Scientist: A tryptophan sits among the helices of the site on our target, an antitoxin SocA-like Panacea domain-containing protein from Pseudomonadota. The design facing it is a 92-residue minibinder.

The target sequence is: MAQPIQVANWFIKNLTDVDAGEVVTHLKVQKMLYFAQAWHLLGLERPLFDENFQAWPHGPVLPSVWQAFRDHRWNPIPAPEGDVEEGLDADTLGILQQVRAIYGAYSAKKLEEMSHAERPWLTARGDLAPEAFCNRIIPKADIVEYYTEVYGAMEDGEEVA

The starting binder is: MSRREREVARVIDRYAGIGPGASKRTRMLRRVMARAFVRALPDDPSEEAVVRLLDALLENPEEVIERLFPGRPPAQMIARLFVQLVRRRRAQ

A model of the two together, with the target as the first chain:
């Protein structure tokens, strides 16, 4: 089982392209981690990391990762040096590479909008106003159920946002 | 699932060693692939045609996945997860 910060560093390294001006912010990291967990749960039937997301106003957040990067605020997070893949098995790396390919080109704002459209975040928010603070947990089981339903229903152009 | 999809799914189950205790997620992956196979194969495909497509998928996954789900990255992800599932189950 991976540490959330290691996976965050993997995405920062693999999405940063200084020559193309592509930078990674905390918000984008959090969204990439959420989709990585969702696909890892769906595909490998085990969590990528044990920590649960909380249903914050800007979408799902891992508090440990928020804490680790809080000094960067809204600024780009520098790409880490060194090996970001140590201890990650090939199946996990395959998931991370595909999540990067599917979601990595979207802006942080677009990824936020996508996470807001998904039932796990919506259910955890309940009746809260969109801006309201909340520490409510997004259960892993809710993520698995939603992704199984969405991708089990995918047929003849029917899609979910 | 349609009757054709159920027939293809049974061939997949035999090929991969998927039993009646399979998880909801395993059944979902198999169902999505069975639908894709029905669309990709001639009407009323033989078991041999399904097995040949499965063999090709394991041998050349990216080429076959692109043919099954052209230009659809989330569906291609499902197909890759299915390949991983089949390989794992055949290795026991």
């Amino acid at each position: 089982m991976a540490q959330p910060i290691q996976v965050a560093n993997w995405f920062i390294k693999n999405l940063t392209d200084v020559d193309a001006g592509e930078v990674v912010t905390h918000l984008k990291v959090q969204k990439m981690l959420y989709f990585a967990q969702a696909w890892h749960l769906l595909g490998l039937e085990r969590p990528l990391f044990d920590e649960n997301f909380q249903a914050w106003p800007h979408g799902p957040v891992l508090p440990s990762v928020w804490q680790a990067f809080r000094d960067h605020r809204w600024n780009p997070i520098p790409a880490p040096e060194g090996d970001v893949e140590e201890g990650l098995d090939a199946d996990t790396l395959g998931i991370l590479q595909q999540v990067r390919a599917i979601y990595g080109a979207y802006s942080a704002k677009k990824l936020e909008e996508m996470s807001h459209a998904e039932r796990p975040w919506l259910t955890a928010r309940g009746d809260l106003a969109p801006e309201a603070f909340c520490n409510r947990i997004i259960p892993k089981a809710d993520i698995v159920e939603y992704y199984t339903e969405v991708y089990g229903a995918m047929e003849d152009g029917e899609e979910v946002a | 699932m349609s009757r054709r999809e159920r027939e293809v799914a049974r061939v997949i189950d035999r090929y991969a060693g998927i039993g009646p205790g399979a998880s909801k997620r395993t059944r979902m992956l198999r169902r999505v692939m069975a639908r894709a196979f029905v669309r990709a194969l001639p009407d009323d495909p033989s078991e041999e045609a399904v097995v040949r497509l499965l063999d090709a998928l394991l041998e050349n996954p990216e080429e076959v996945i692109e043919r099954l789900f052209p230009g659809r990255p989330p569906a291609q992800m499902i197909a890759r997860l299915f390949v991983q599932l089949v390989r794992r189950r055949r290795a026991q």

How do they meet?

Colleague: All structures and outcomes here are computed predictions, unconfirmed by experiment. The tryptophan is the target's W39, and the binder's helix 5 rests M77, I78 and L81 against it. From binder helix 2, M28 touches target L42, Y151 and G152, while R25 forms a salt bridge with target E45. Each round mutates the best design so far, which we call the template.

Scientist: What comes of P74Y and I78L, both in helix 5?

Colleague: Together they are expected to enhance affinity, and both enter the template. The proline touches only target Y151. Tyrosine also reaches W39, I102, Y103 and E159, with a backbone hydrogen bond to E159, and binder R39 gains a salt bridge to target D156. L78 keeps the isoleucine's contacts with W39 and Y151, so position 74 seems the likelier source of the gain, though neither mutation is tested alone.

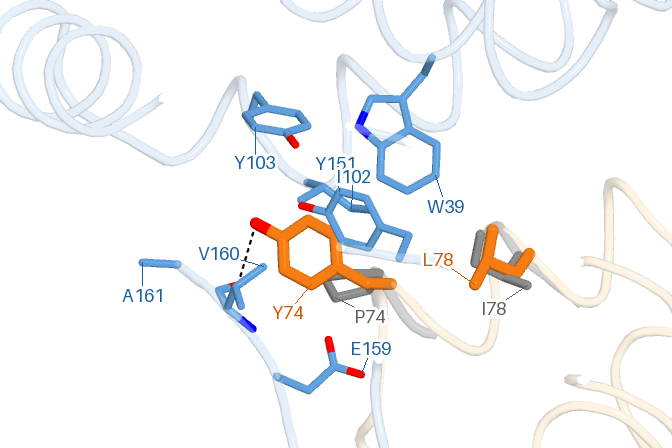
P74Y and I78L near target W39, I102, Y103, Y151 and E159, with old side chains gray, new ones orange and target residues blue. Here and below, any dashes link polar atoms that lie close in one sampled model; only those that persist from model to model count as bonds in the text.

Scientist: What about V32L in helix 2 with M77V in helix 5?

Colleague: That pair is expected to reduce affinity sharply, so the template stands. Position 32 loses a marginal contact with target Y151. V77 still meets target W39, Q98 and I102, while binder Y74 loses target Y103. A short, branched valine may fill the space less well than methionine, but these small contact changes hardly explain so large a drop.

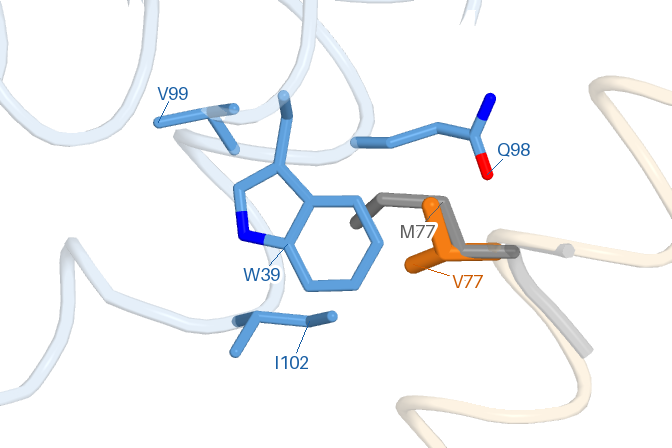
M77V beside target W39, Q98, V99 and I102.

Scientist: Suppose the next round combines R31A in helix 2 with Y74V.

Colleague: This is expected to enhance affinity, and both carry forward. R31 only grazes target G152, and alanine makes no lasting contact. V74 trades target Y103 for M154 and keeps the backbone bond to E159. Binder R35 now hydrogen-bonds to the G152 backbone, and binder Q84 to target D91. Removing R31 may make room for R35, but the credit cannot be divided between the mutations.

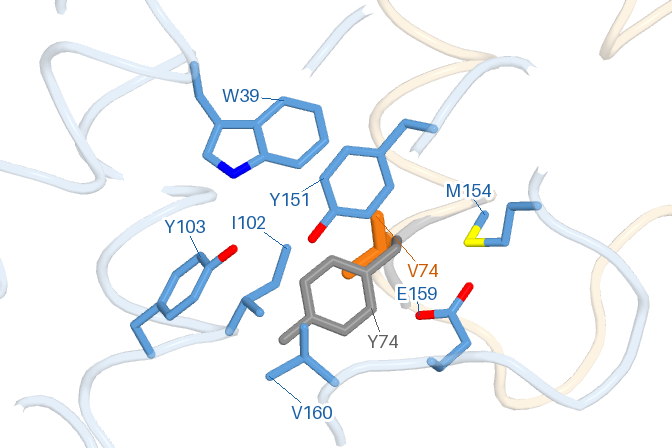
Y74V with target W39, I102, Y103, Y151, M154 and E159.

Scientist: How do M28I and R39H fare in binder helix 2?

Colleague: They are expected to reduce affinity greatly and are dropped. In the template, M28 lies against target L42, T148, Y151 and G152, and binder R39 pairs with target D156. The variant has no reliable predicted placement, so I can only infer that branched isoleucine fits poorly, or that mostly neutral histidine cannot replace the charge.

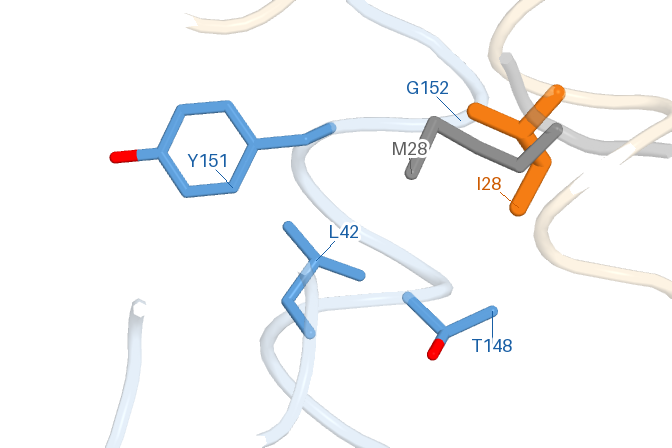
M28I among target L42, T148, Y151 and G152.

Scientist: And R25K with V32A, on the same helix?

Colleague: A large reduction in affinity is expected, and neither stays. Lysine still touches target L42 and E45, but lacks arginine's hydrogen bonds to the L42 and G43 backbone. Position 32 goes from brushing target Y151 and G152 to brushing M154 and E155. Binder R35 also loses its bond to G152, and Q84 and R88 lose theirs to target D91. Position 25 may need arginine's spread of hydrogen-bond donors as well as its charge.

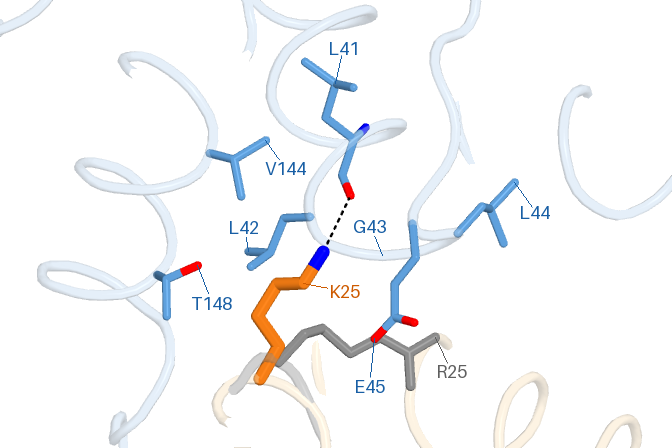
R25K next to target L42, G43, L44 and E45.

Scientist: What happens with K24P and M77Y?

Colleague: The combination is expected to reduce affinity severely, leaving the template unchanged. K24 ordinarily leans on target T148, and M77 on W39, Q98 and I102, but the new complex is too uncertain to read. Proline could disturb the start of helix 2, or tyrosine could push a hydroxyl into nonpolar surroundings.

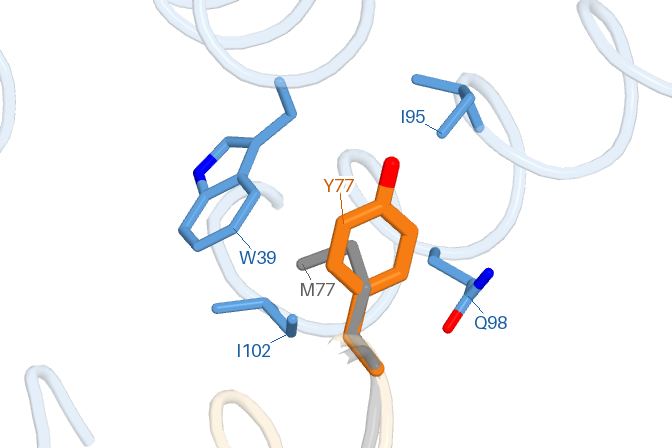
M77Y, laid onto the earlier design's pose, with target W39, I95, Q98 and I102.

Scientist: Take M28N together with R72S, in the loop before helix 5.

Colleague: These are expected to reduce affinity by a wide margin and are set aside. No dependable arrangement emerges. Asparagine is shorter and more polar than the methionine lying against target L42 and Y151, and serine probably cannot reach target E155 and E159 as R72 does. Either could be responsible.

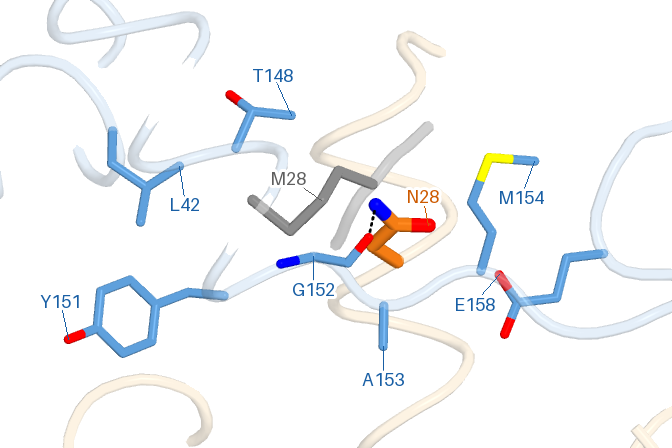
M28N near target L42, T148, Y151, G152 and M154.

Scientist: Where do V74Y and M77F take us?

Colleague: They are expected to enhance affinity greatly, giving a new template. Y74 keeps valine's contacts and adds target Y103 and V160. F77 keeps target W39, Q98 and I102 and extends to I95 and V99, and binder L81 now meets I95 too, although M28 loses target Y151. The rings plausibly cover the nonpolar surface around W39 more fully. Since an earlier gain comes with the reverse mutation, Y74V, we cannot say that tyrosine alone beats valine.

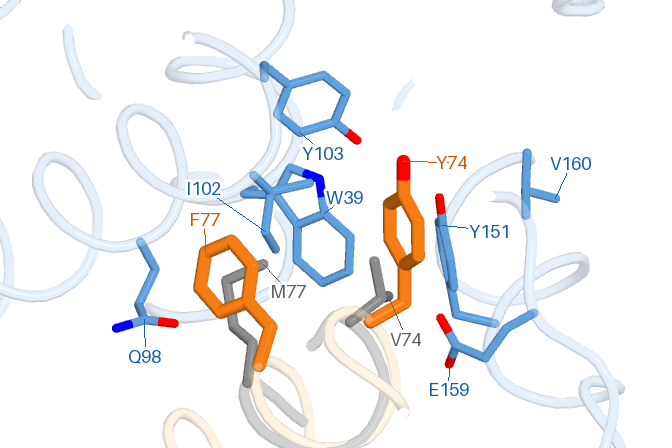
V74Y and M77F with target W39, Q98, I102, Y103, Y151, E159 and V160.

Scientist: Further along helix 5, what do L81A and Q84M do?

Colleague: Reduced affinity is expected, so neither is kept. L81 spans target W39, L42, G43 and I95, whereas alanine reaches only G43, probably leaving a gap. M84 still touches target D91 and adds L44, but gives up glutamine's hydrogen bond to the D91 backbone. The backbone bond between binder Y74 and target E159 also disappears.

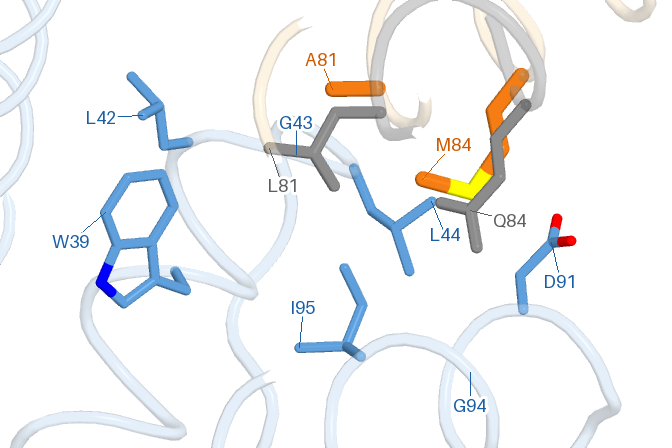
Q84M and L81A beside target W39, L42, G43, L44, D91 and I95.

Scientist: What is the prediction for R25W plus P73H?

Colleague: They are expected to reduce affinity steeply, and the template holds. The binder cannot be placed with confidence. Tryptophan cannot reproduce R25's salt bridge to target E45, and is unlikely to match its backbone bonds. P73 rests on target I102 and may help set the start of helix 5, so losing it could matter as well.

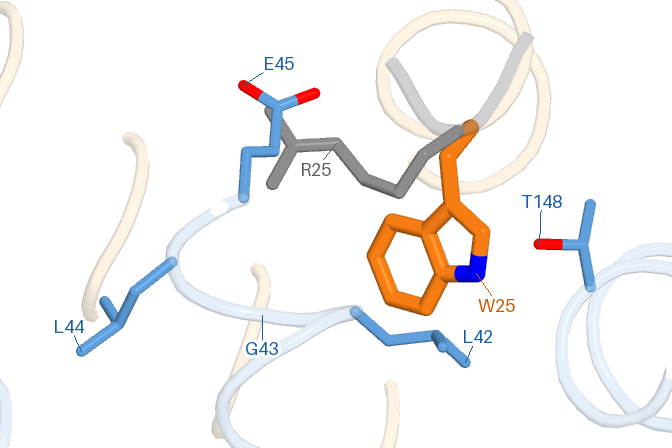
R25W near target L42, G43, E45 and T148.

Scientist: How about Y74W with R80Q?

Colleague: This round is expected to reduce affinity and is not carried forward. W74 keeps most of tyrosine's nonpolar partners but loses target E159 and V160, including the backbone bond. R80 hydrogen-bonds to target Q98, which the shorter glutamine only skims. Tyrosine and valine at 74 can both make the E159 bond, while proline and tryptophan do not, so that bond may count for more than ring size.

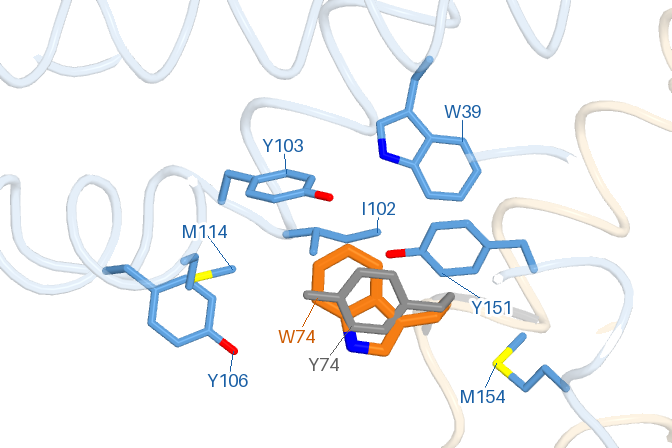
Y74W among target W39, I102, Y103, Y106, M114, Y151 and M154.

Scientist: And if F77Y is paired with V83L?

Colleague: The expected result is a major reduction in affinity, so both are discarded. There is no trustworthy model of the new interface. Binder V83 has no persistent target contact, while F77 nestles among target W39, I95, Q98, V99 and I102. Burying an unpaired hydroxyl there could be costly, though an effect of L83 on the binder's fold is also possible.

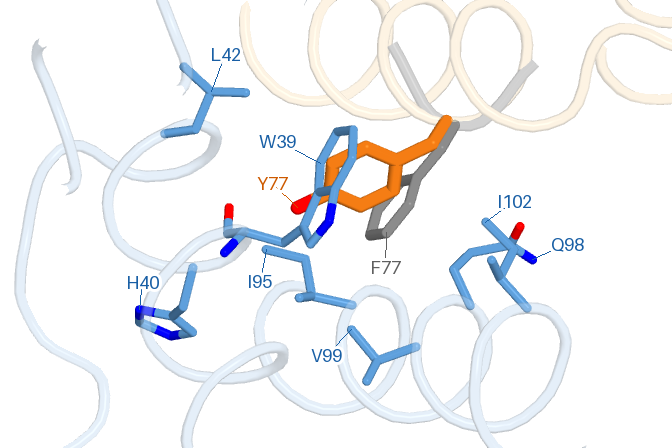
F77Y, laid onto the earlier design's pose, with target W39, I95, Q98, V99 and I102.

Scientist: What follows from M28Q and Q84V?

Colleague: They are expected to reduce affinity strongly, and we keep the template. Q28 retains target G152 but loses L42 and T148, and V84 touches target D91 without the hydrogen bond. Binder R35 swaps its bond to G152 for a salt bridge with target E155. Binder R88 loses the target's G43 backbone and comes near target R46, where the like charges may repel. Methionine's long nonpolar chain seems to suit position 28, although its replacements all come with another mutation.

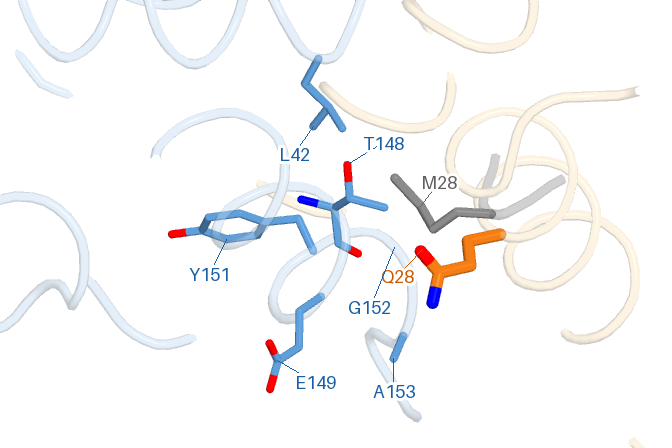
M28Q beside target L42, T148, Y151 and G152.

Scientist: Consider L78E and R80N in helix 5.

Colleague: Affinity is expected to be much reduced, so they are left behind. The prediction settles on no convincing complex. L78 lies against the rings of target W39 and Y151, where glutamate would probably pay heavily to shed its water. Asparagine may also be too short to keep R80's bond to target Q98.

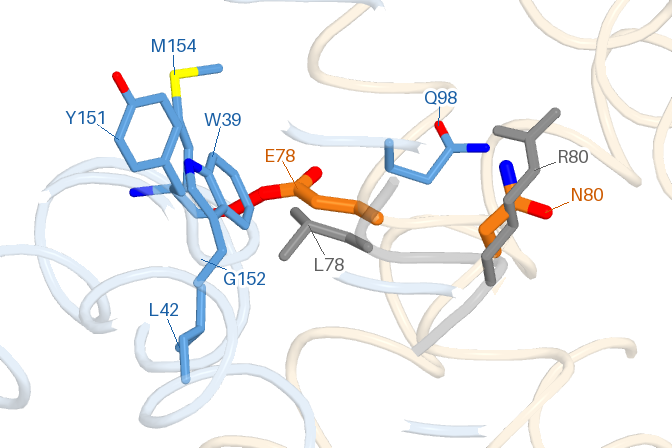
L78E and R80N with target W39, L42, Q98 and Y151.

Scientist: What about L78Y alongside L81G?

Colleague: That pairing is expected to reduce affinity drastically, and both leucines stay. The variant's position on the target is unresolved. Tyrosine may crowd target W39 and Y151, while glycine removes the side chain that reaches W39, L42 and I95 and tends to loosen a helix.

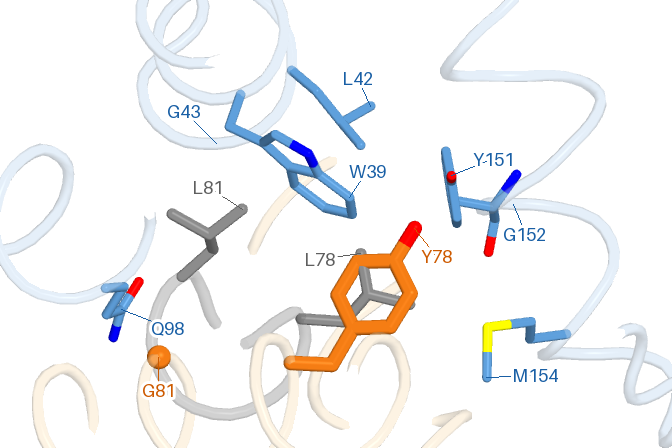
L78Y and L81G near target W39, L42, G43 and Y151.

Scientist: How does A16F in helix 1 do with P73Y?

Colleague: The two are expected to reduce affinity substantially and are not adopted. Position 16 has no stable target contact before or after. Y73 keeps target I102 and adds a backbone bond to E159, and binder Q84 gains a bond to target D91. Meanwhile binder L81 loses target I95, and R88 its bond to target G43. This mixed picture does not account for such a large decline.

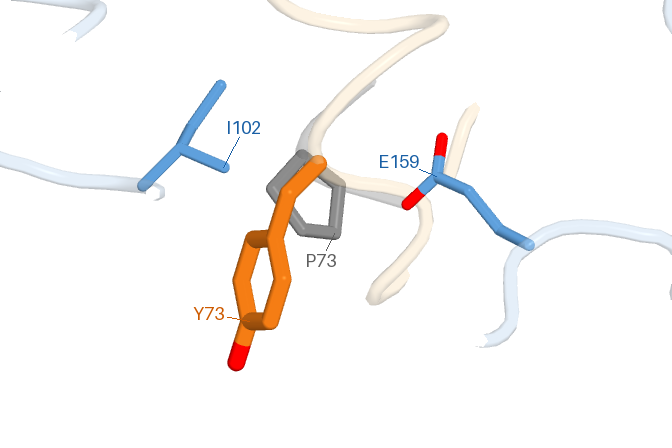
P73Y with target I102 and E159.

Scientist: And P73Q with F77Y?

Colleague: They are expected to reduce affinity heavily, so the template remains. No credible placement shows what becomes of P73's contact with target I102 or F77's fit beside W39. Every round with tyrosine at 77 fares badly, but so does every round replacing P73, so either could contribute.

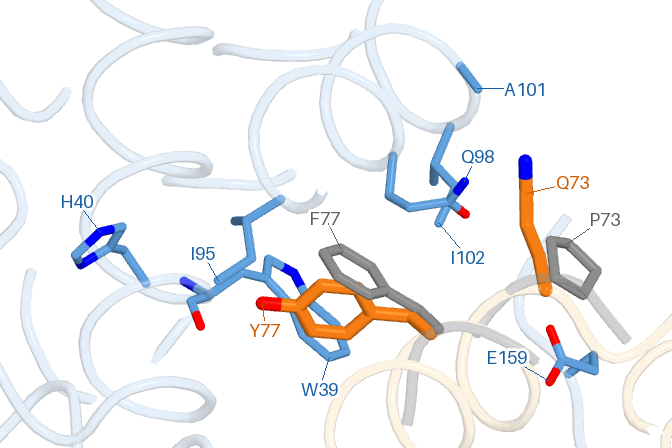
F77Y and P73Q, laid onto the earlier design's pose, with target W39, I95, Q98, I102 and E159.

Scientist: Which design comes out best overall?

Colleague: The one from the V74Y and M77F round, which differs from the start by R31A, P74Y, M77F and I78L. Its interface is confidently predicted, and together these mutations are expected to enhance affinity greatly.

Its sequence is: MSRREREVARVIDRYAGIGPGASKRTRMLRAVMARAFVRALPDDPSEEAVVRLLDALLENPEEVIERLFPGRPYAQFLARLFVQLVRRRRAQ

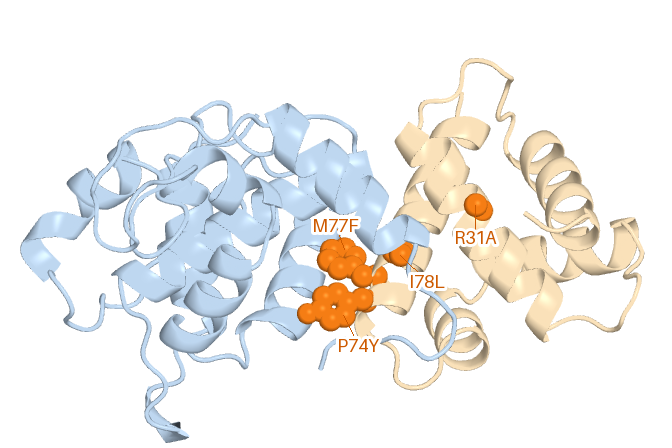
The whole final complex, with the target pale blue, the binder pale orange and side chains that differ from the start as orange spheres.

Scientist: So what does this target want from a binder?

Colleague: The predictions favor close nonpolar cover around target W39, supplied by phenylalanine at binder position 77 and leucines at 78 and 81, with methionine at 28 against target L42. They favor keeping P73, followed by a residue that both packs and allows the backbone bond to target E159, as tyrosine and valine do. At the rim they favor long polar side chains: binder R25 for target E45 and the nearby backbone, R39 and R72 for the target's acidic tail, R80 for target Q98, and Q84 and R88 for target D91.

They disfavor tyrosine or valine at 77, charge or extra bulk at 78, small residues at 81, tryptophan at 74, and the replacements tried for R25, M28 and P73. Because the mutations all come in pairs, each of these preferences remains an inference.